User: The target is the penicillinase repressor from Pedobacter sp. BMA.

Target sequence: MLKNKFNRIEMQILEALWIQENLLSRDILENVNSSKIAYSTLSMSLRLLENKGFISHRKVNNAFHYYAILKKEDYLVSLIKGILDGHFSSNQDELINYIH

Starting minibinder: MKDKLNVSEDERLDALAELEEFRESGSGEMTPEIEEALVLVLMSFLNITREEFEAAFEKYKAENPDGSKSLLDFARVILREAERRHAERQ

Predicted complex (target, then binder):
């Protein structure tokens, strides 16, 4: 089960890579430009996501191209499932036990 | 949160952040804001419009008159169907 909480920049990076695989860091920066972050902040976020195993890169024509390891479907399923597992309102037997 | 949602990037990211916080709380209340965030994420997961989502939810409620009709119960059904279809593709 995925337990990680992503900050805004991390989520913007993931969304960019879910839309378009194999992006250069400068292309990712343009996609997160609404947050007006420095390149060094982006580089740190990329390293953290890669260290956690959520993205990776490959070298193509002497440049690093990033891609997502964590897929959008898997993230959304894990998020929704985590919410459902933590809340018991839909189970009649559990509701009866809760009242008692 | 894709092309069919007609919501801003800020609204999508806020919805995800609210749901992540709700998940981590484990015991938080289902507020109208959390319900809206869940609707947006489910619409994104299904890649459908709000009109299509509302119609599906109404159909679900009509087909389950004796059961719970909450958004969480509908979300559980959506996930079970998604897992079933994934298994069929494997």
């Amino acid at each position: 089960m995925l337990k990680n909480k992503f900050n805004r920049i991390e989520m913007q990076i993931l969304e960019a890579l879910w839309i378009q695989e194999n992006l250069l860091s400068r292309d990712i920066l343009e996609n997160v430009n609404s947050s007006k972050i420095a390149y060094s902040t982006l580089s740190m976020s990329l390293r953290l996501l890669e260290n956690k195993g959520f993205i990776s890169h490959r070298k193509v024509n002497n440049a690093f191209h990033y891609y997502a390891i964590l897929k959008k479907e898997d993230y959304l399923v894990s998020l929704i499932k985590g919410i459902l597992d933590g809340h018991f309102s839909s189970n009649q037997d559990e509701l009866i036990n809760y009242i008692h | 949160m894709k092309d069919k949602l007609n919501v801003s990037e800020d609204e999508r990211l806020d919805a995800l952040a609210e749901l992540e916080e709700f998940r981590e709380s484990g015991s938080g209340e289902m507020t109208p804001e959390i319900e809206e965030a869940l609707v947006l994420v489910l619409m994104s997961f299904l890649n459908i419009t709000r009109e299509e989502f509302e119609a599906a939810f109404e159909k679900y409620k009509a087909e389950n008159p004796d059961g719970s009709k909450s958004l969480l119960d509908f979300a559980r059904v959506i996930l079970r169907e998604a897992e079933r279809r994934h298994a069929e593709r494997q």

Expert: All structures and binding effects described here are predicted by computation, not measured in a laboratory.

User: What happens when the first step changes binder phenylalanine 22 to tryptophan and aspartate 73 to tyrosine?

Expert: Phe22 rests against target Ile83 and His87, while Asp73 has no stable partner. The pair is predicted to impair binding, so the starting design remains the template, the best design so far. Tyr73 reaches target Phe88, but Trp22 loses His87, and binder Glu20 and Arg23 lose hydrogen bonds to the target backbone. Added bulk may unsettle helix 1, though neither substitution can be blamed alone.

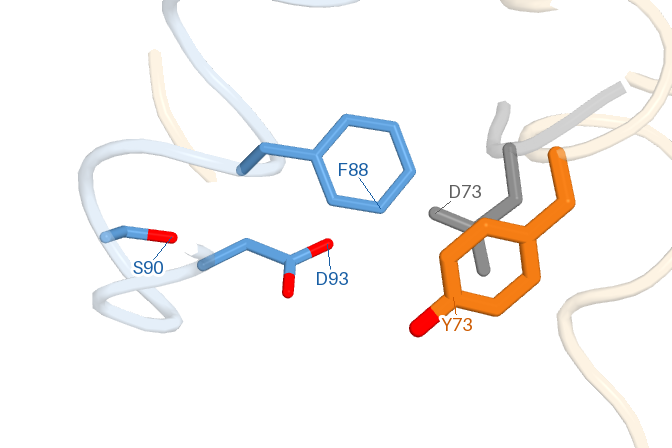
Aspartate 73 to tyrosine, with the old side chain gray, the new one orange, and target Phe88, Ser90 and Asp93 blue. Only one of the repeated predictions is pictured each time, with dashes for its possible hydrogen bonds; the text follows the consensus of the predictions, so the two can differ.

User: What about binder serine 44 to asparagine?

Expert: Ser44, in helix 2, hydrogen-bonds to target Lys72. Predicted binding is about the same, and the template stays. Asn44 makes the same bond, so one neutral polar group seems to stand in for another.

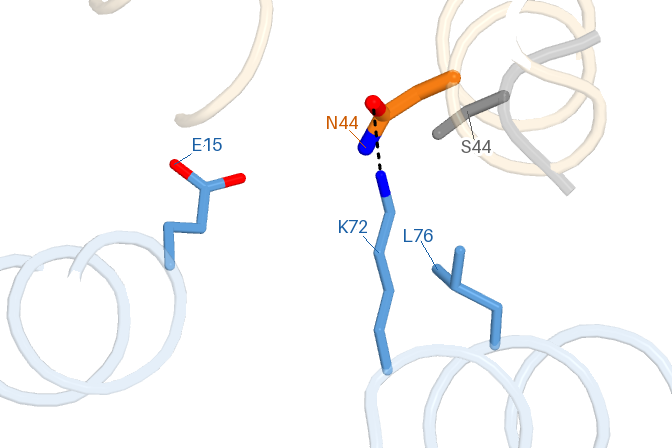
Serine 44 to asparagine, near target Glu15, Lys72 and Leu76.

User: And binder leucine 13 to tyrosine?

Expert: Leu13, in helix 1, nestles against target Arg8, Met11 and Gln12. Tyrosine is predicted to impair binding and is dropped. It loses Gln12, and hydrogen bonds from binder Glu9, Glu20 and Ser44 disappear, suggesting that the larger ring fits poorly here.

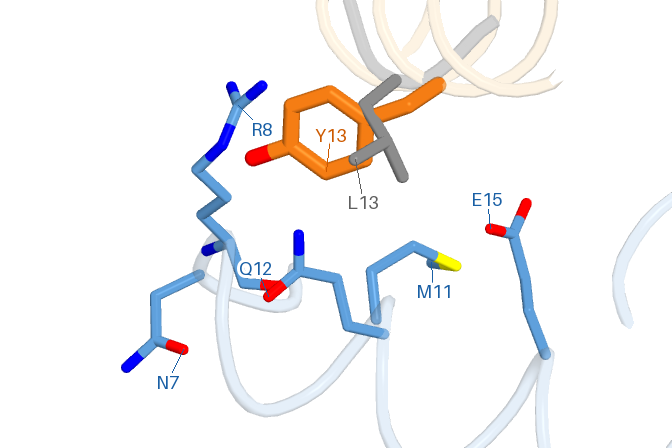
Leucine 13 to tyrosine, beside target Arg8, Met11 and Gln12.

User: How do binder arginine 23 to alanine and serine 27 to proline fare together?

Expert: Arg23, in helix 1, hydrogen-bonds to the backbone of target Leu2 and Asn4 and lies against Leu79, Gly82 and Ile83. Ser27, in a loop, grazes target His87. Predicted binding hardly changes, and neither is kept. The binder shifts: Ala23 retains Gly82 and Ile83, Pro27 meets target Ser90, and binder Glu24 forms a salt bridge with target Lys5. These gains may offset the lost backbone bonds.

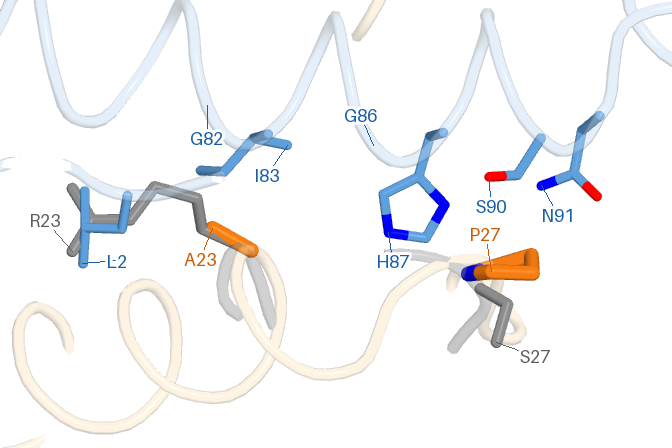
Arginine 23 to alanine and serine 27 to proline, with target Leu2, Gly82, Ile83, His87 and Ser90.

User: What does binder arginine 23 to serine do alone?

Expert: This removes the same arginine, which links the target's N-terminal backbone to the helix around Ile83. The substitution is predicted to impair binding, so arginine stays. Ser23 touches Ile83 and hydrogen-bonds to its backbone, but is probably too short to span the two regions.

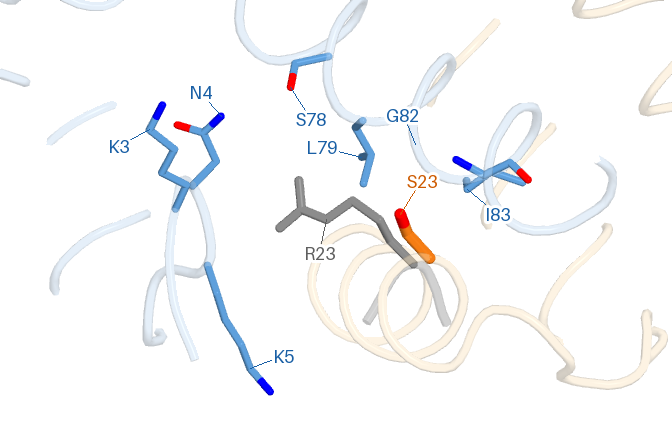
Arginine 23 to serine, near target Asn4, Leu79, Gly82 and Ile83.

User: And binder arginine 23 to methionine, with alanine 75 to phenylalanine?

Expert: Arg23 makes that same link, while Ala75, in helix 4, only brushes target Ile80 and Leu84. This step is predicted to impair binding and is set aside. Met23 keeps target Leu79, Gly82 and Ile83 without the backbone bonds, and Phe75 meets Leu84. The binder shifts, and its Ser44 and Leu72 lose their partners. Missing bonds or crowding by the ring could be responsible.

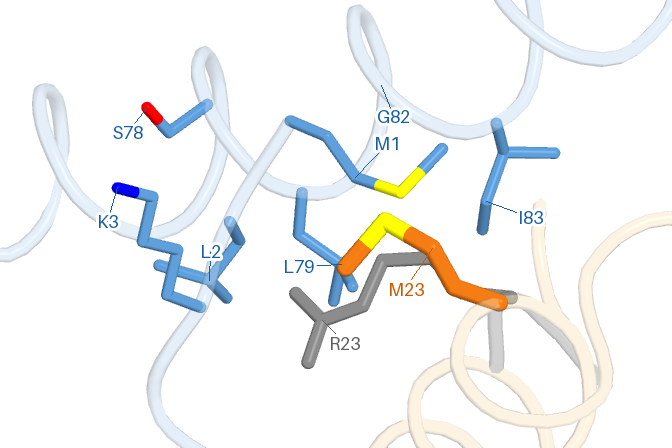
Arginine 23 to methionine, near target Leu2, Leu79, Gly82 and Ile83.

User: What about binder serine 44 to aspartate?

Expert: Ser44 still hydrogen-bonds to target Lys72. Aspartate is predicted to improve binding and enters the template. The contact becomes a salt bridge. Since the similarly sized but neutral asparagine makes little difference, the negative charge is the likely benefit.

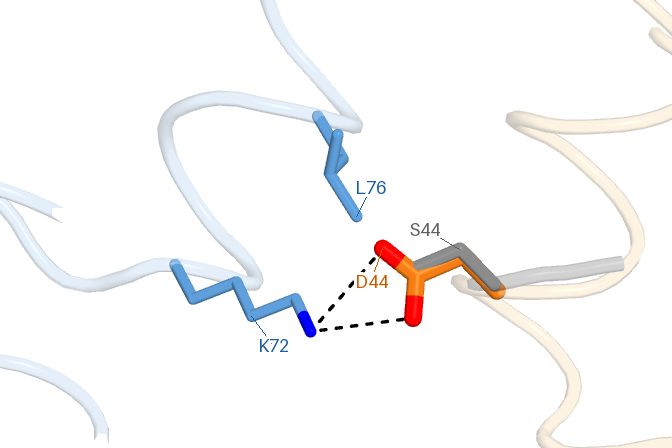
Serine 44 to aspartate, with target Lys72 and Leu76.

User: What follows from binder aspartate 10 to asparagine?

Expert: Asp10, in helix 1, forms a salt bridge with target Arg8. Binding is predicted to stay much the same, so the template keeps aspartate. Asn10 hydrogen-bonds to Arg8 instead, which may suffice because binder Asp14 also offers that arginine a negative charge.

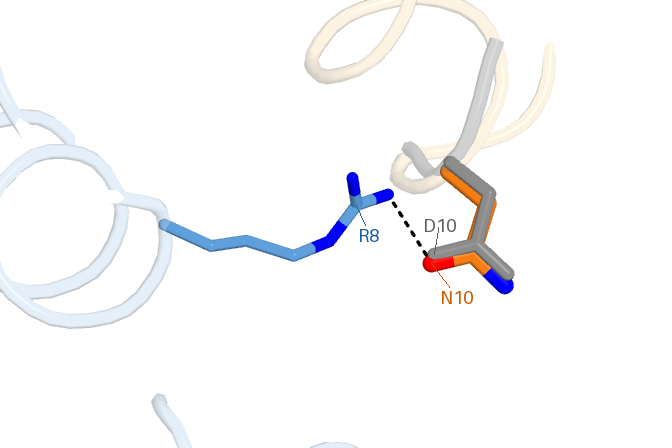
Aspartate 10 to asparagine, beside target Arg8.

User: How about binder glutamate 24 to valine with leucine 72 to phenylalanine?

Expert: Glu24, in helix 1, skims target Lys3 and Lys5, and Leu72, in helix 4, leans on target Leu84. Together the substitutions are predicted to impair binding, and both are discarded. Val24 just reaches Lys3, while Phe72 keeps Leu84 and adds target Phe88. The contacts offer no clear explanation, though removing an acid near lysines may contribute.

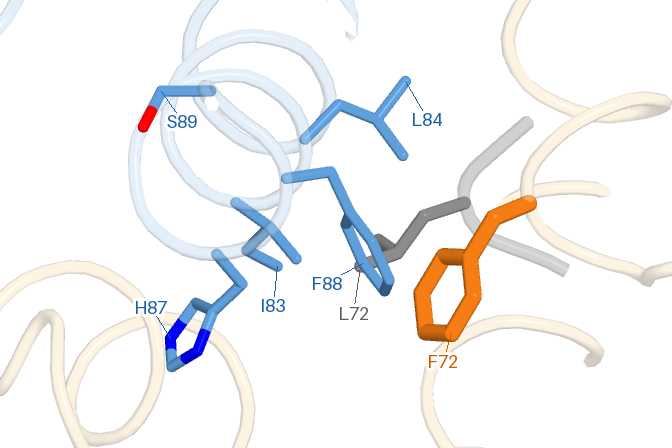
Leucine 72 to phenylalanine, near target Leu84, His87 and Phe88.

User: What does binder glutamate 20 to aspartate do?

Expert: Glu20, in helix 1, lies against target Lys5 and hydrogen-bonds to Tyr75 and the backbone of Phe6. Shortening it is predicted to impair binding, leaving the template as it is. Asp20 retains only the Lys5 contact, probably because it cannot reach the hydrogen-bond partners.

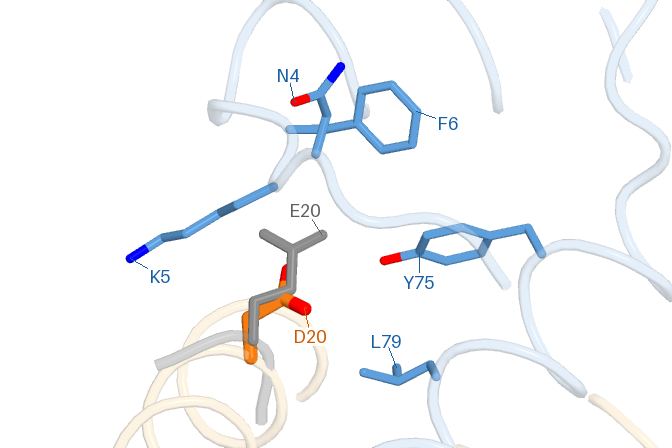
Glutamate 20 to aspartate, with target Lys5, Phe6 and Tyr75.

User: And binder glutamate 20 to glutamine?

Expert: Glu20 again starts in contact with target Lys5, Phe6 and Tyr75. This substitution is predicted to improve binding and is carried forward. Gln20 keeps those contacts, and binder Glu9 gains hydrogen bonds to target Gln12 and Ser34. Glutamine has glutamate's reach, and its neutral amide, able to donate as well as accept hydrogen bonds, may be easier to bury against the backbone.

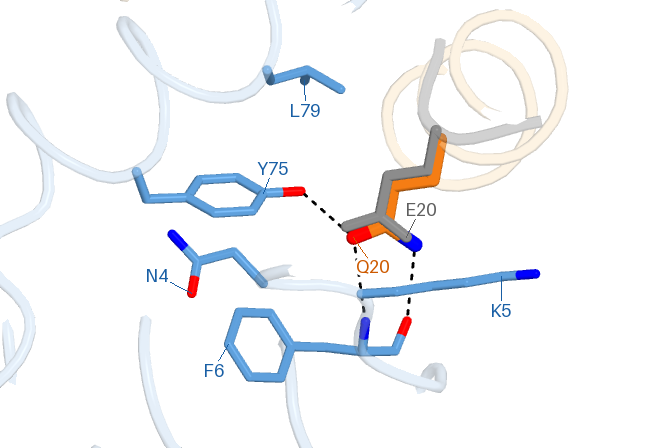
Glutamate 20 to glutamine, with target Lys5, Phe6 and Tyr75.

User: What about binder leucine 72 to glutamine?

Expert: In the current template, Leu72 touches target Leu84 and His87. The prediction is for little change in binding, so leucine stays. Gln72 contacts Leu84 and Phe88, suggesting that this position does not strictly need a hydrophobic side chain.

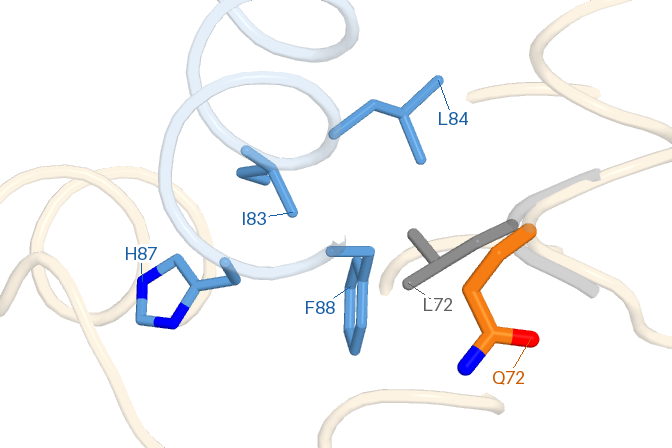
Leucine 72 to glutamine, near target Leu84, His87 and Phe88.

User: How does binder glutamate 21 to threonine fare?

Expert: Glu21, in helix 1, makes a salt bridge with target Lys5. Predicted binding is essentially unchanged, as is the template. Thr21 has no lasting target contact, so the bridge probably adds little, as is common for ion pairs exposed to water.

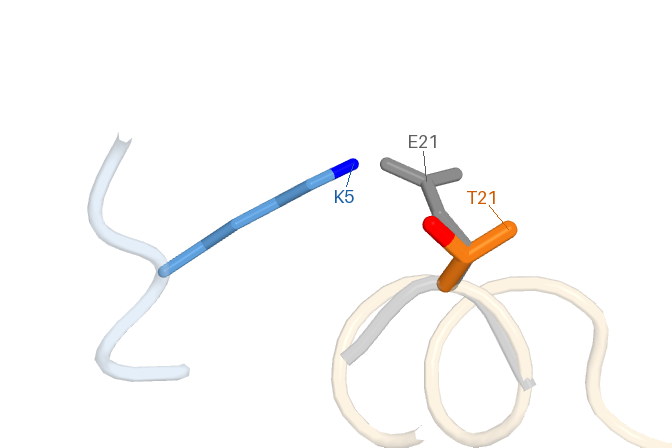
Glutamate 21 to threonine, beside target Lys5.

User: And binder histidine 86 to arginine?

Expert: His86, in helix 4, has no consistent contact with the target. Arginine is predicted to leave binding about level and is not adopted. It lies against target Glu73 and Val77 and forms a salt bridge with Asp74. The cost of immobilizing a long, well-hydrated side chain may cancel those gains.

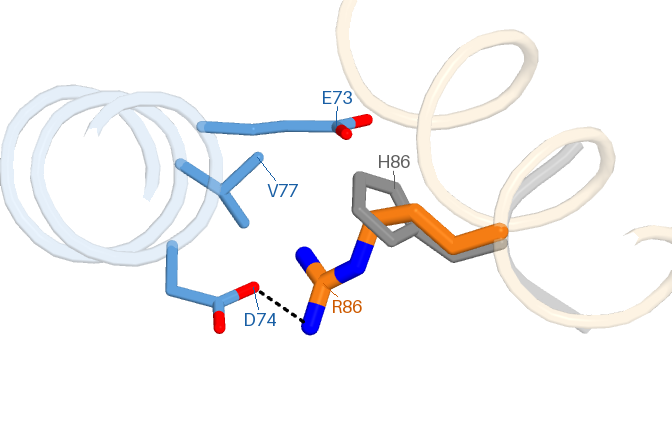
Histidine 86 to arginine, with target Glu73, Asp74 and Val77.

User: What happens with binder leucine 16 to arginine and phenylalanine 22 to glutamine?

Expert: Both sit in helix 1, Leu16 against target Met11 and Phe22 against target Ile83 and His87. The combination is predicted to improve binding and becomes the template. Arg16 keeps Met11, adds target Tyr75 and Leu79, and forms a salt bridge with Glu15, despite approaching the positive Lys72. Gln22 keeps only Ile83, while binder Leu38 gains target Ile80. Arginine's long stem and charged tip plausibly suit this mixed patch, but the step does not separate the two substitutions.

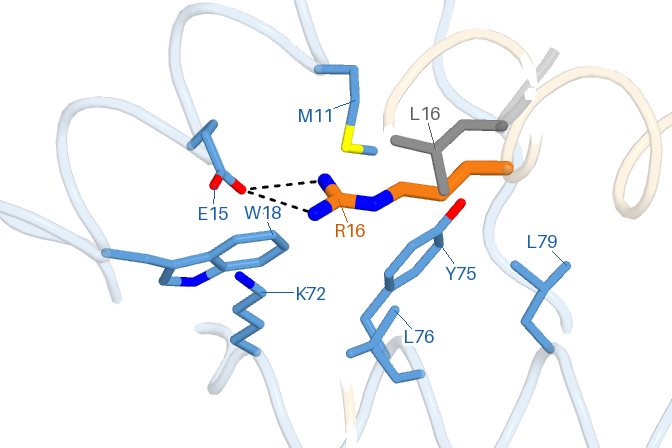
Leucine 16 to arginine, among target Met11, Glu15, Lys72, Tyr75 and Leu79.

User: What about binder arginine 16 to histidine?

Expert: Arg16 stretches across target Met11, Tyr75 and Leu79 and pairs with Glu15. Histidine is predicted to impair binding, so arginine remains. His16 touches Met11 and hydrogen-bonds to Tyr75 but loses Leu79 and the salt bridge. Binder Gln20 also loses its bond to Tyr75, and binder Asp14 its bridge to target Arg8. Length and positive charge both appear useful here.

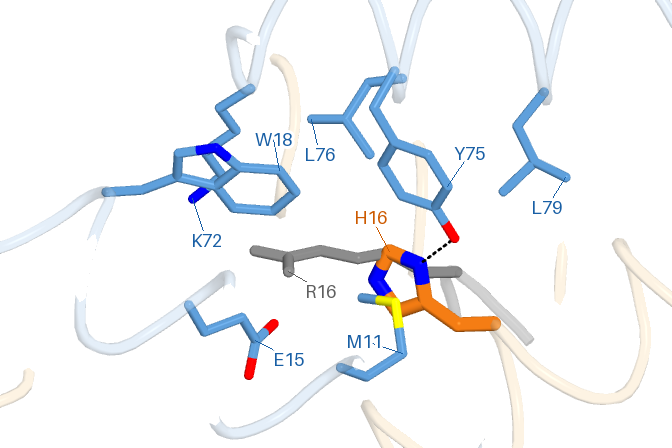
Arginine 16 to histidine, among target Met11, Glu15, Tyr75 and Leu79.

User: And binder proline 65 to glycine?

Expert: Pro65 lies in a loop away from the target. No appreciable change in binding is predicted, and the template keeps proline. Gly65 makes no stable contact either, so the interface seems indifferent to the swap.

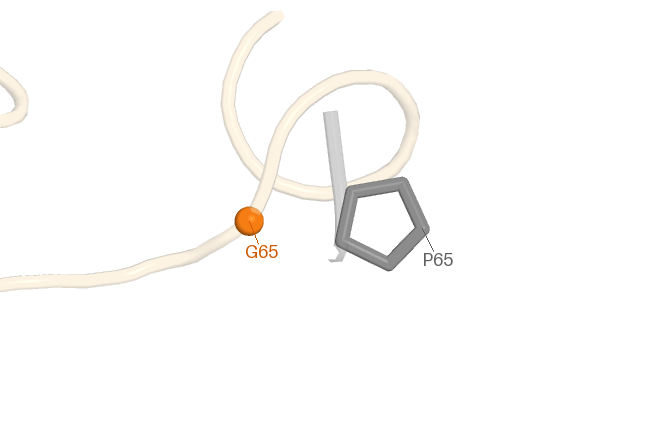
Proline 65 to glycine, with no target residue close enough to be drawn.

User: Which design is best overall?

Expert: It is this template: MKDKLNVSEDERLDARAELQEQRESGSGEMTPEIEEALVLVLMDFLNITREEFEAAFEKYKAENPDGSKSLLDFARVILREAERRHAERQ

It carries serine 44 to aspartate, glutamate 20 to glutamine, leucine 16 to arginine and phenylalanine 22 to glutamine. Together they are predicted to improve binding greatly over the start, and the interface is modelled with confidence.

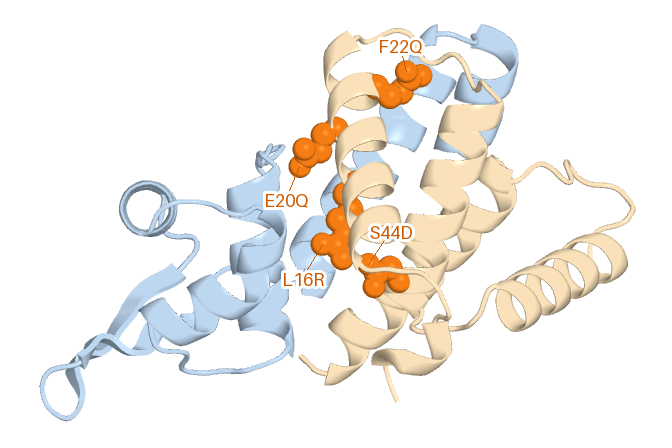
The final complex, with the target pale blue, the binder pale orange and side chains that differ from the start as orange spheres.

User: What does this target want from a binder?

Expert: The predictions favor a hydrophobic core with well-matched polar groups around it. Binder Leu19, Leu38, Val41, Leu42, Phe45 and Leu79 cover the target helix bearing Leu76, Val77, Leu79, Ile80 and Ile83. No step varies them, so their role is inferred from contacts alone.

Around that core, the favored binder residues are an acid at 44 facing target Lys72, a glutamine at 20 reaching target Tyr75 and the Phe6 backbone, and a long, positive side chain at 16 pairing with target Glu15. Leucine at 13 suits the patch around target Met11, while binder Asp10 and Asp14 meet target Arg8. Arginine at 23 ties in the target's N-terminal backbone, although alanine is tolerated alongside proline at 27. Glutamine at 22 is supported only in company with Arg16.

The predictions argue against tyrosine at binder position 13, histidine at 16, aspartate at 20 and serine at 23. Larger aromatics at 22, 72, 73 and 75 deserve caution, though each appears only in a paired step. Adding a salt bridge at 86 or removing one at 10 or 21 changes little, so the predictions favor charge where it meets target Lys72 and Glu15, on side chains of the length to reach them.